The target is a muconolactone isomerase domain-containing protein from Rhodobacterales, possibly a single domain of it: MQMLCQIDTPDYASWKTAFDDDYEERMQAGLSQLQIWRDADHGSTVLVLFEVNDRKRAEAWIAKEQGFGGAMTCTFLETV

The starting binder is a nanobody of 126 residues: EVQLVESGGGLVQAGDSLRLSCTASGRISSGYVMAWFRQAPGKEREFVSVIKWSNGRSDYADSVRGRFSISADSAKNTVYLQMNSLKPEDTAVYYCAVDTSTDVYDIREPSEYDHWGQGTQVTVSS

Predicted structure:
Amino acid sequence: MQMLCQIDTPDYASWKTAFDDDYEERMQAGLSQLQIWRDADHGSTVLVLFEVNDRKRAEAWIAKEQGFGGAMTCTFLETV
Amino acid sequence: EVQLVESGGGLVQAGDSLRLSCTASGRISSGYVMAWFRQAPGKEREFVSVIKWSNGRSDYADSVRGRFSISADSAKNTVYLQMNSLKPEDTAVYYCAVDTSTDVYDIREPSEYDHWGQGTQVTVSS
């Protein structure tokens, strides 16, 4: 199972530093980063694809991240 | 085994600034979330501000946004709350709290936090 998250951030470099510093917490939530993208035309939109190894912990991580006022939306995905 | 000690409270006039400190004894994990709550007489404990220990991400209650600033100093195991432009409505006992679990679903909810300090009184006179 995968999860695609969209993050809107006006400052990619600061966001990326904070994101990288959070690696251990994401591992404990069962999230493995598979890919990261920026909108090629606008630098405020970031997409991250995760492998999801524990959906309940991933949902808790999403709720926590949204609680910090970040514009993050996530969609759980199945391979078809 | 985490213990929290708040300090820096006091009596100030409206418009003044004050900085609160919360020092943790014991191990602070990168996944921990630390927060300030406050309780005025006759009211329920309300959310003030929160910081993620690992990366410094933070947020604020709308009533303090733009006036208060939360920060962390990992070398001192300390979280600070800088309170500027204080108002009489900010009068309360301020509590530091930490969540040591990975199961938090609502970082603004007091029941999500498992360790609390004793509190420090802030009084703002007009």

The site is helical. One stretch, from target A18 to Q28, is rich in acids, and another, from K56 to F68, mixes charged and nonpolar residues. Numbering runs sequentially along each chain, with no antibody scheme. Nothing here is measured in an experiment: all structures and binding effects are computational predictions.

In the first trial, does K52->G hold the target more firmly than the starting design?

Prediction: No, less firmly. Binder K52, in CDR2, forms salt bridges with target D22, E25 and E65 and lies against F68. Glycine has no side chain to do either, and the variant finds no reliable placement. A positive charge among these acids probably helps anchor the loop.

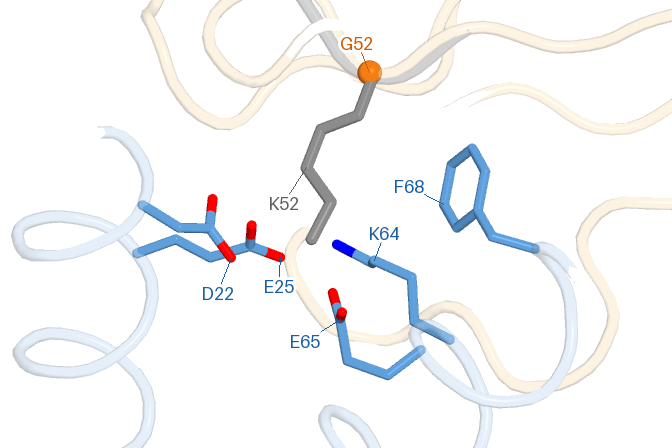
K52->G is overlaid on the earlier pose near target D22, E25, E65 and F68, with the old side chain gray, the new residue orange and the target blue. Dashes in these pictures mark polar contacts in a single prediction; the text goes by what most predictions agree on, which may be fewer bonds.

How does S54->R change binding?

Prediction: It leaves binding about as it is. In CDR2, serine's hydrogen bond to target D22 gives way to an arginine that only grazes D21. Contacts appear elsewhere, including a salt bridge from binder D99 to target K64, with no net benefit.

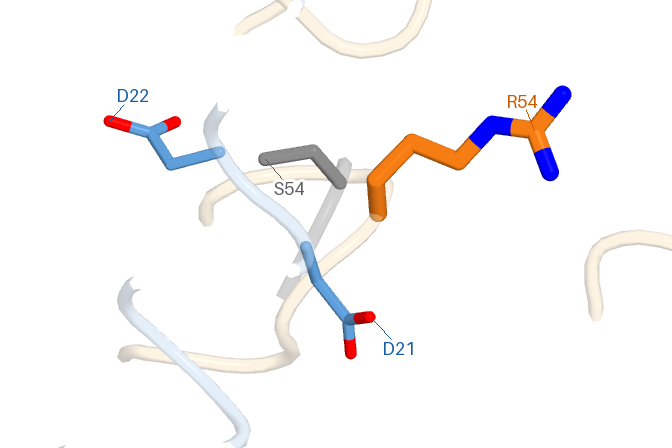
S54->R is shown with target D21 and D22.

Does the V33->L/N55->L/R57->H/I107->Q variant bind more strongly?

Prediction: No, it appears to bind far more weakly. Originally, binder V33, R57 and I107 all touch target F68, while R57 pairs with E65 and N55 hydrogen-bonds to the A18 backbone. The variant has no dependable pose. Lost charge, lost hydrogen bonding and disturbed packing are all plausible causes, and we cannot separate them.

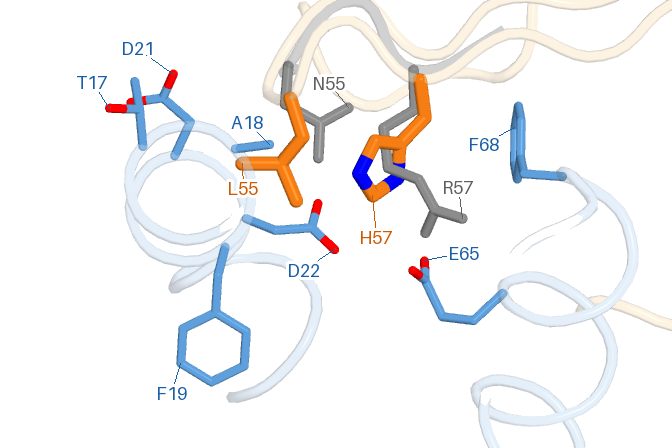
R57->H and N55->L are overlaid on the earlier pose near target A18, D22, E65 and F68.

Would V33->I make the nanobody bind any differently?

Prediction: No, essentially no differently. This CDR1 position rests against target K64 and F68 with either side chain. Isoleucine keeps valine's branched, nonpolar character, and its extra carbon seems simply to be tolerated.

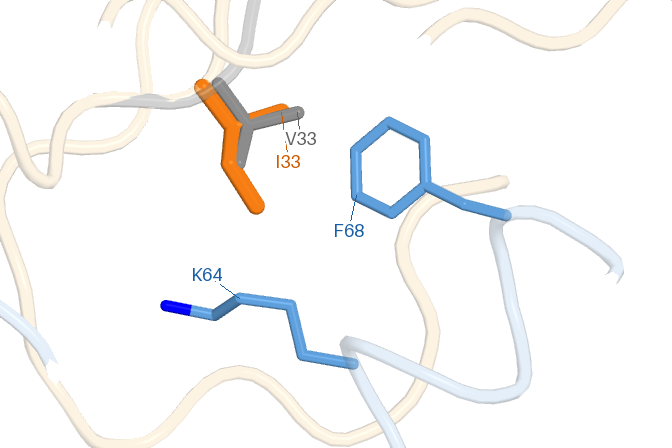
V33->I is shown with target K64 and F68.

Is G31->R/V50->Y/K52->F/S101->Y a stronger or weaker binder than the best design so far?

Prediction: Much weaker. Binder G31 and S101 only brush the target, but V50 sits against target F68 and K52 pairs with the acids. With large side chains at all these positions, no convincing pose emerges. Losing the lysine's charge may be enough, although crowding could contribute.

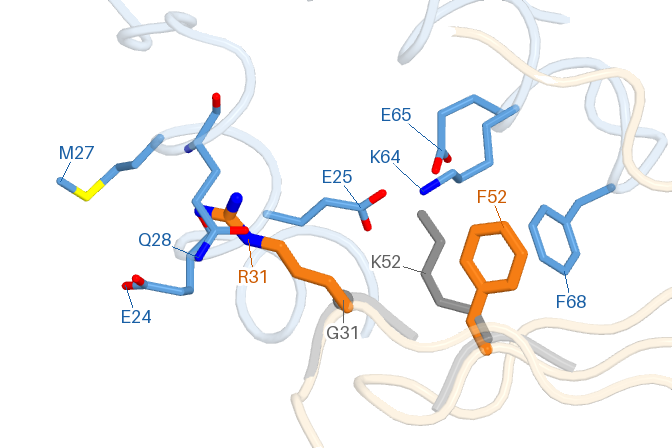
K52->F and G31->R are overlaid on the earlier pose near target E24, E25, E65 and F68.

Does Y105->I leave the target more firmly bound?

Prediction: No, about as firmly. This CDR3 side chain exchanges contact with target A60 for contact with A63, one helical turn along. Both alanines offer a small nonpolar surface, which apparently suits either residue.

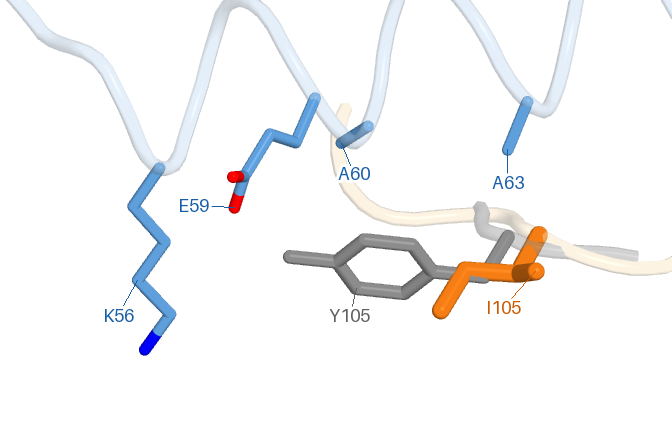
Y105->I is shown with target K56, E59, A60 and A63.

What does S54->R/N55->S/T102->P/V104->T do to binding?

Prediction: It boosts binding greatly, and this becomes the best design so far. Binder R54 now forms a salt bridge with target E24. S55 gives up asparagine's bond to the A18 backbone but stays against A18 and takes over hydrogen bonding to D22. In CDR3, light contacts become closer ones, with P102 against target Q28 and R57, and T104 against K64.

Binder D99 and S101 also engage target K64, and D103 pairs with target R57, while V33 loses K64. Since S54->R alone changes little, the gain probably needs the other mutations, but none can be singled out.

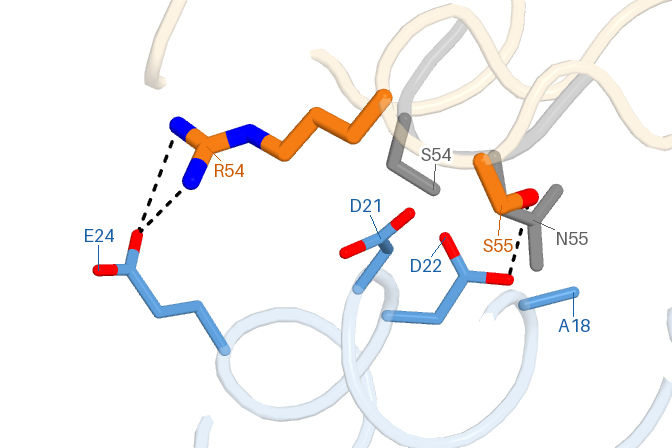
N55->S and S54->R are shown with target A18, D21, D22 and E24.

Does the Y32->R/V50->I/S58->T/D103->E variant bind more strongly than this new design?

Prediction: No, it appears to bind more weakly. Binder Y32 lies across target E24 and E25, whereas arginine only skims Q28. Positions 50 and 58 keep their relation to target F68. E103 adds a salt bridge to target K56 alongside that to R57, but also approaches the like-charged D54. Repulsion and lost packing may outweigh the new pairing.

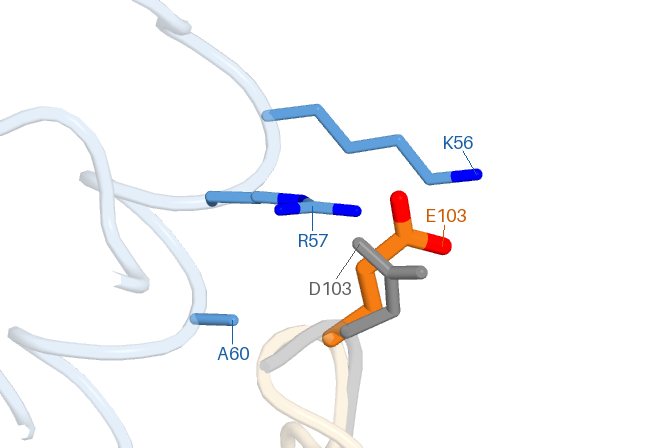
D103->E is shown with target K56, R57 and A60.

Would K52->R, which keeps the charge, make any difference?

Prediction: Yes, it binds more weakly. Arginine retains the lysine's contacts with target E25, E65 and F68 and even adds a salt bridge to D22. The contacts do not explain the loss, though the bulkier tip may fit less comfortably.

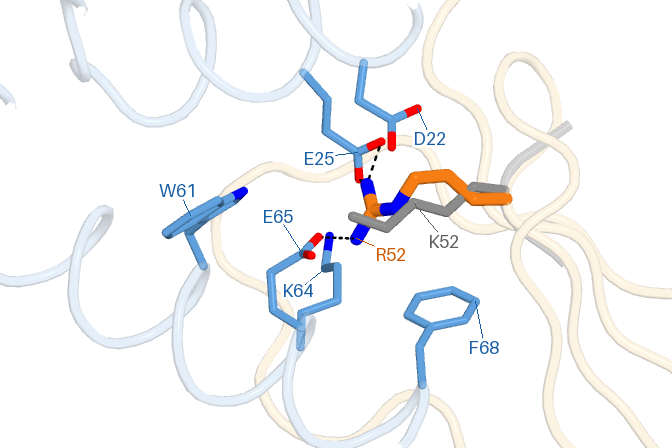
K52->R is shown with target D22, E25, E65 and F68.

Is V33->I/D103->L stronger or weaker than the best design so far?

Prediction: Stronger, and both mutations are carried forward. Binder I33 reaches target K64 as well as F68. L103 gives up a salt bridge to target R57 and instead nestles against K56 and R57, whose long carbon stems can accept a nonpolar partner.

The gain comes despite binder D59 losing target F68, and D99 and S101 losing their bonds to K64. The earlier neutral result for V33->I points toward leucine, but that trial used a different background.

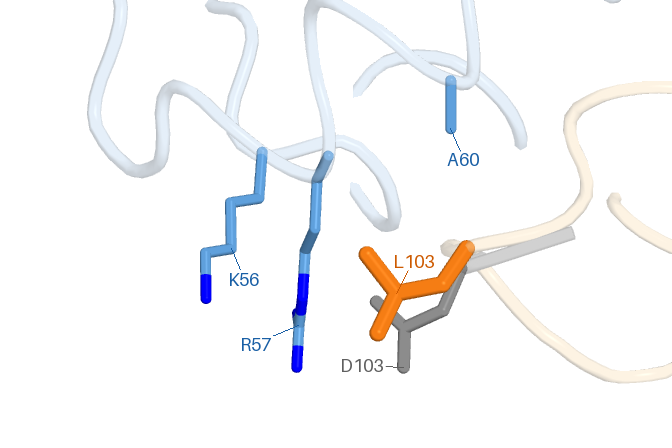
D103->L is shown with target K56, R57 and A60.

Does S55->N/R57->L tighten the hold on the target?

Prediction: No, it loosens it greatly. Asparagine recovers the bond to the target A18 backbone but forfeits serine's hydrogen bonds to D22. Leucine at binder position 57 keeps F68 but loses A18 and the salt bridge to E65. Binder K52 also loses packing against target E25, and R108 its bond to G67. CDR2 seems to need its polar pairings, though the blame cannot be divided.

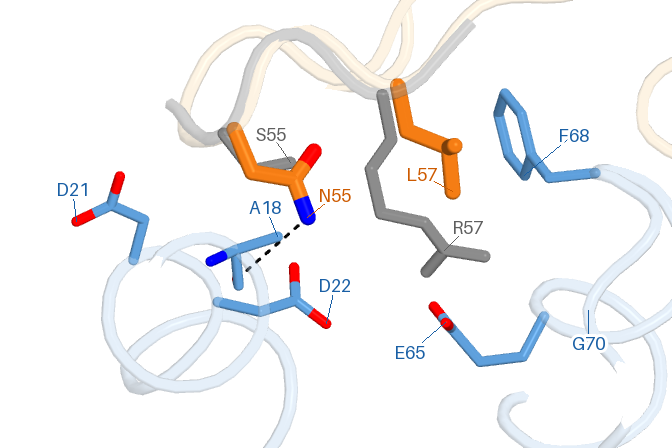
S55->N and R57->L are shown with target A18, D22, E65 and F68.

How does Y32->F affect binding?

Prediction: It boosts binding, giving a new best design so far. In the preceding design, this CDR1 tyrosine has no consistent target contact. Phenylalanine settles against target E24, E25 and Q28, and binder D99 and S101 regain their bonds to K64. Without the hydroxyl, the ring may lie more easily along the carbon portions of these polar side chains.

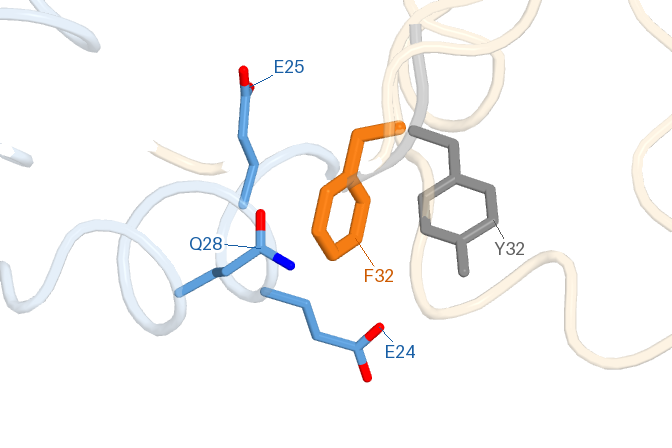
Y32->F is shown with target E24, E25 and Q28.

Does the T104->Y variant bind more strongly?

Prediction: No, it appears to bind far more weakly. Threonine tucks against target K64, while tyrosine leaves it and makes only glancing contact with A60. Binder P102 loses target Q28, and a new salt bridge from binder K52 to D22 does not compensate. The ring is probably too large for this part of CDR3.

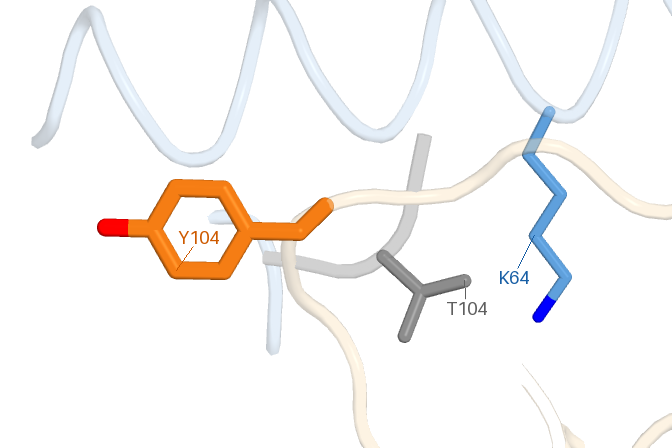
T104->Y is shown with target K64.

Would D99->L/R108->K bind any differently from the best design so far?

Prediction: No, essentially no differently. These CDR3 mutations remove D99's salt bridge to target K64 and R108's hydrogen bond to the G67 backbone. Binder S101 and T104 also lose their former K64 contacts. However, I33 now meets K64, and the backbones of T100 and T104 bond to target Q28 and K64 respectively, which may offset the losses.

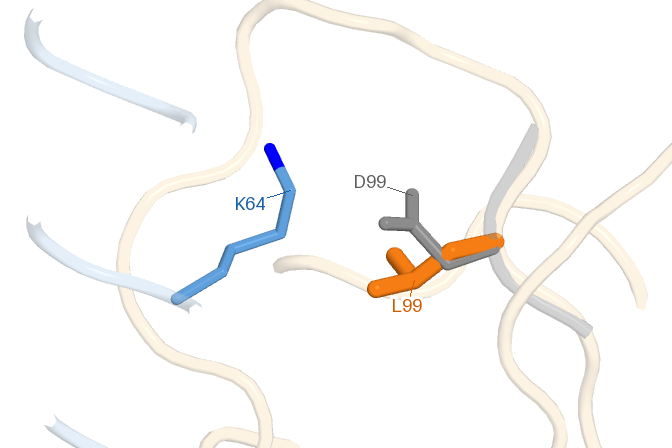
D99->L is shown with target K64.

Is K52->L/T100->N/Y105->W/R108->S a stronger or weaker binder?

Prediction: Much weaker. Binder T100 has only a faint contact with target Q28, but K52 pairs with E25 and E65, Y105 covers E59, A60 and A63, and R108 bonds to G67. The variant cannot be placed reliably. That fits the other trials removing the charge at position 52, although this one does not isolate it.

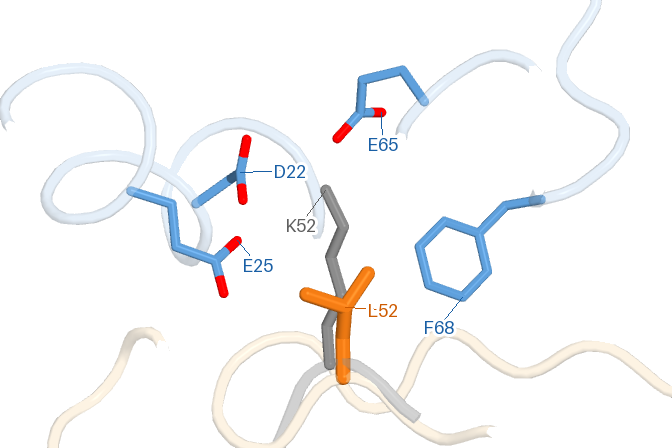
K52->L is overlaid on the earlier pose near target D22, E25, E65 and F68.

Does F32->Y/R54->W/L103->S/Y105->A leave the target more firmly bound?

Prediction: No, far less firmly. Binder Y32 and A105 make no lasting contact, W54 loses the salt bridge to target E24, and S103 withdraws from target K56 and R57. Binder S55 and P102 also lose their hold on D22 and Q28 respectively. Contacts gained by I33 and K52 seem too little to offset losses across all the loops.

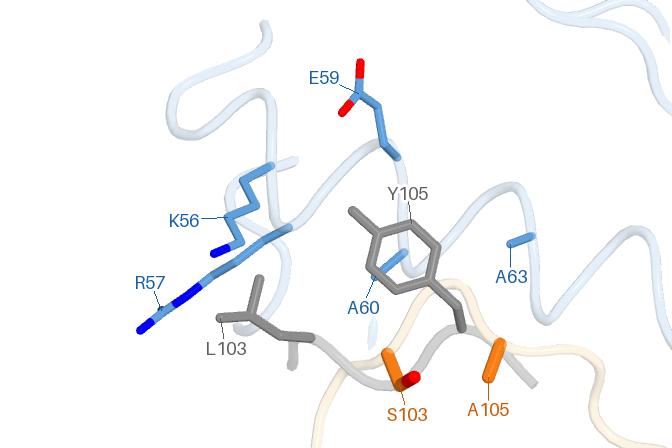
Y105->A and L103->S are shown with target K56, R57, E59, A60 and A63.

What does L103->Y do to binding?

Prediction: It leaves binding about as it is, so leucine stays. Tyrosine lies against the same target residues, K56 and R57, although binder Y105 loses its hydrogen bond to the K56 backbone. Either sizeable side chain appears able to cover this patch.

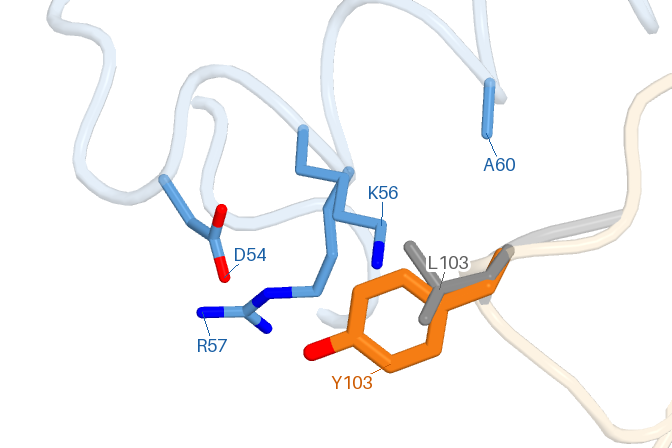
L103->Y is shown with target D54, K56, R57 and A60.

The best design overall carries Y32->F/V33->I/S54->R/N55->S/T102->P/D103->L/V104->T and is predicted to bind far more strongly than the start: EVQLVESGGGLVQAGDSLRLSCTASGRISSGFIMAWFRQAPGKEREFVSVIKWRSGRSDYADSVRGRFSISADSAKNTVYLQMNSLKPEDTAVYYCAVDTSPLTYDIREPSEYDHWGQGTQVTVSS

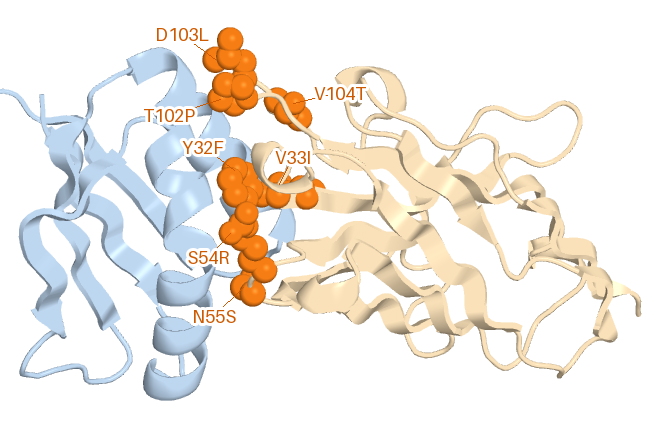
The final complex shows the target in pale blue, the binder in pale orange and the side chains that differ from the start as orange spheres.

So what does this target want from a binder? The predictions favor a positive, polar CDR2 facing the acids: K52 with target E25 and E65, R57 with E65, and R54 with E24, beside a small S55 that hydrogen-bonds to D22. Around target F68, they retain nonpolar side chains at binder positions 33, 50 and 107.

They also favor covering the carbon portions of polar target residues. Binder F32 does this over E24, E25 and Q28, P102 over Q28 and R57, and leucine or tyrosine at 103 over K56 and R57. Position 104 suits a compact residue against target K64, and Y105 covers the helix near A60 and A63. The bonds made by binder D99 and R108 appear replaceable.

The predictions argue against replacing binder K52, even with arginine, against tyrosine at 104, and against changes that strip several polar pairings or packing contacts together. An added salt bridge does not by itself make a better predicted binder.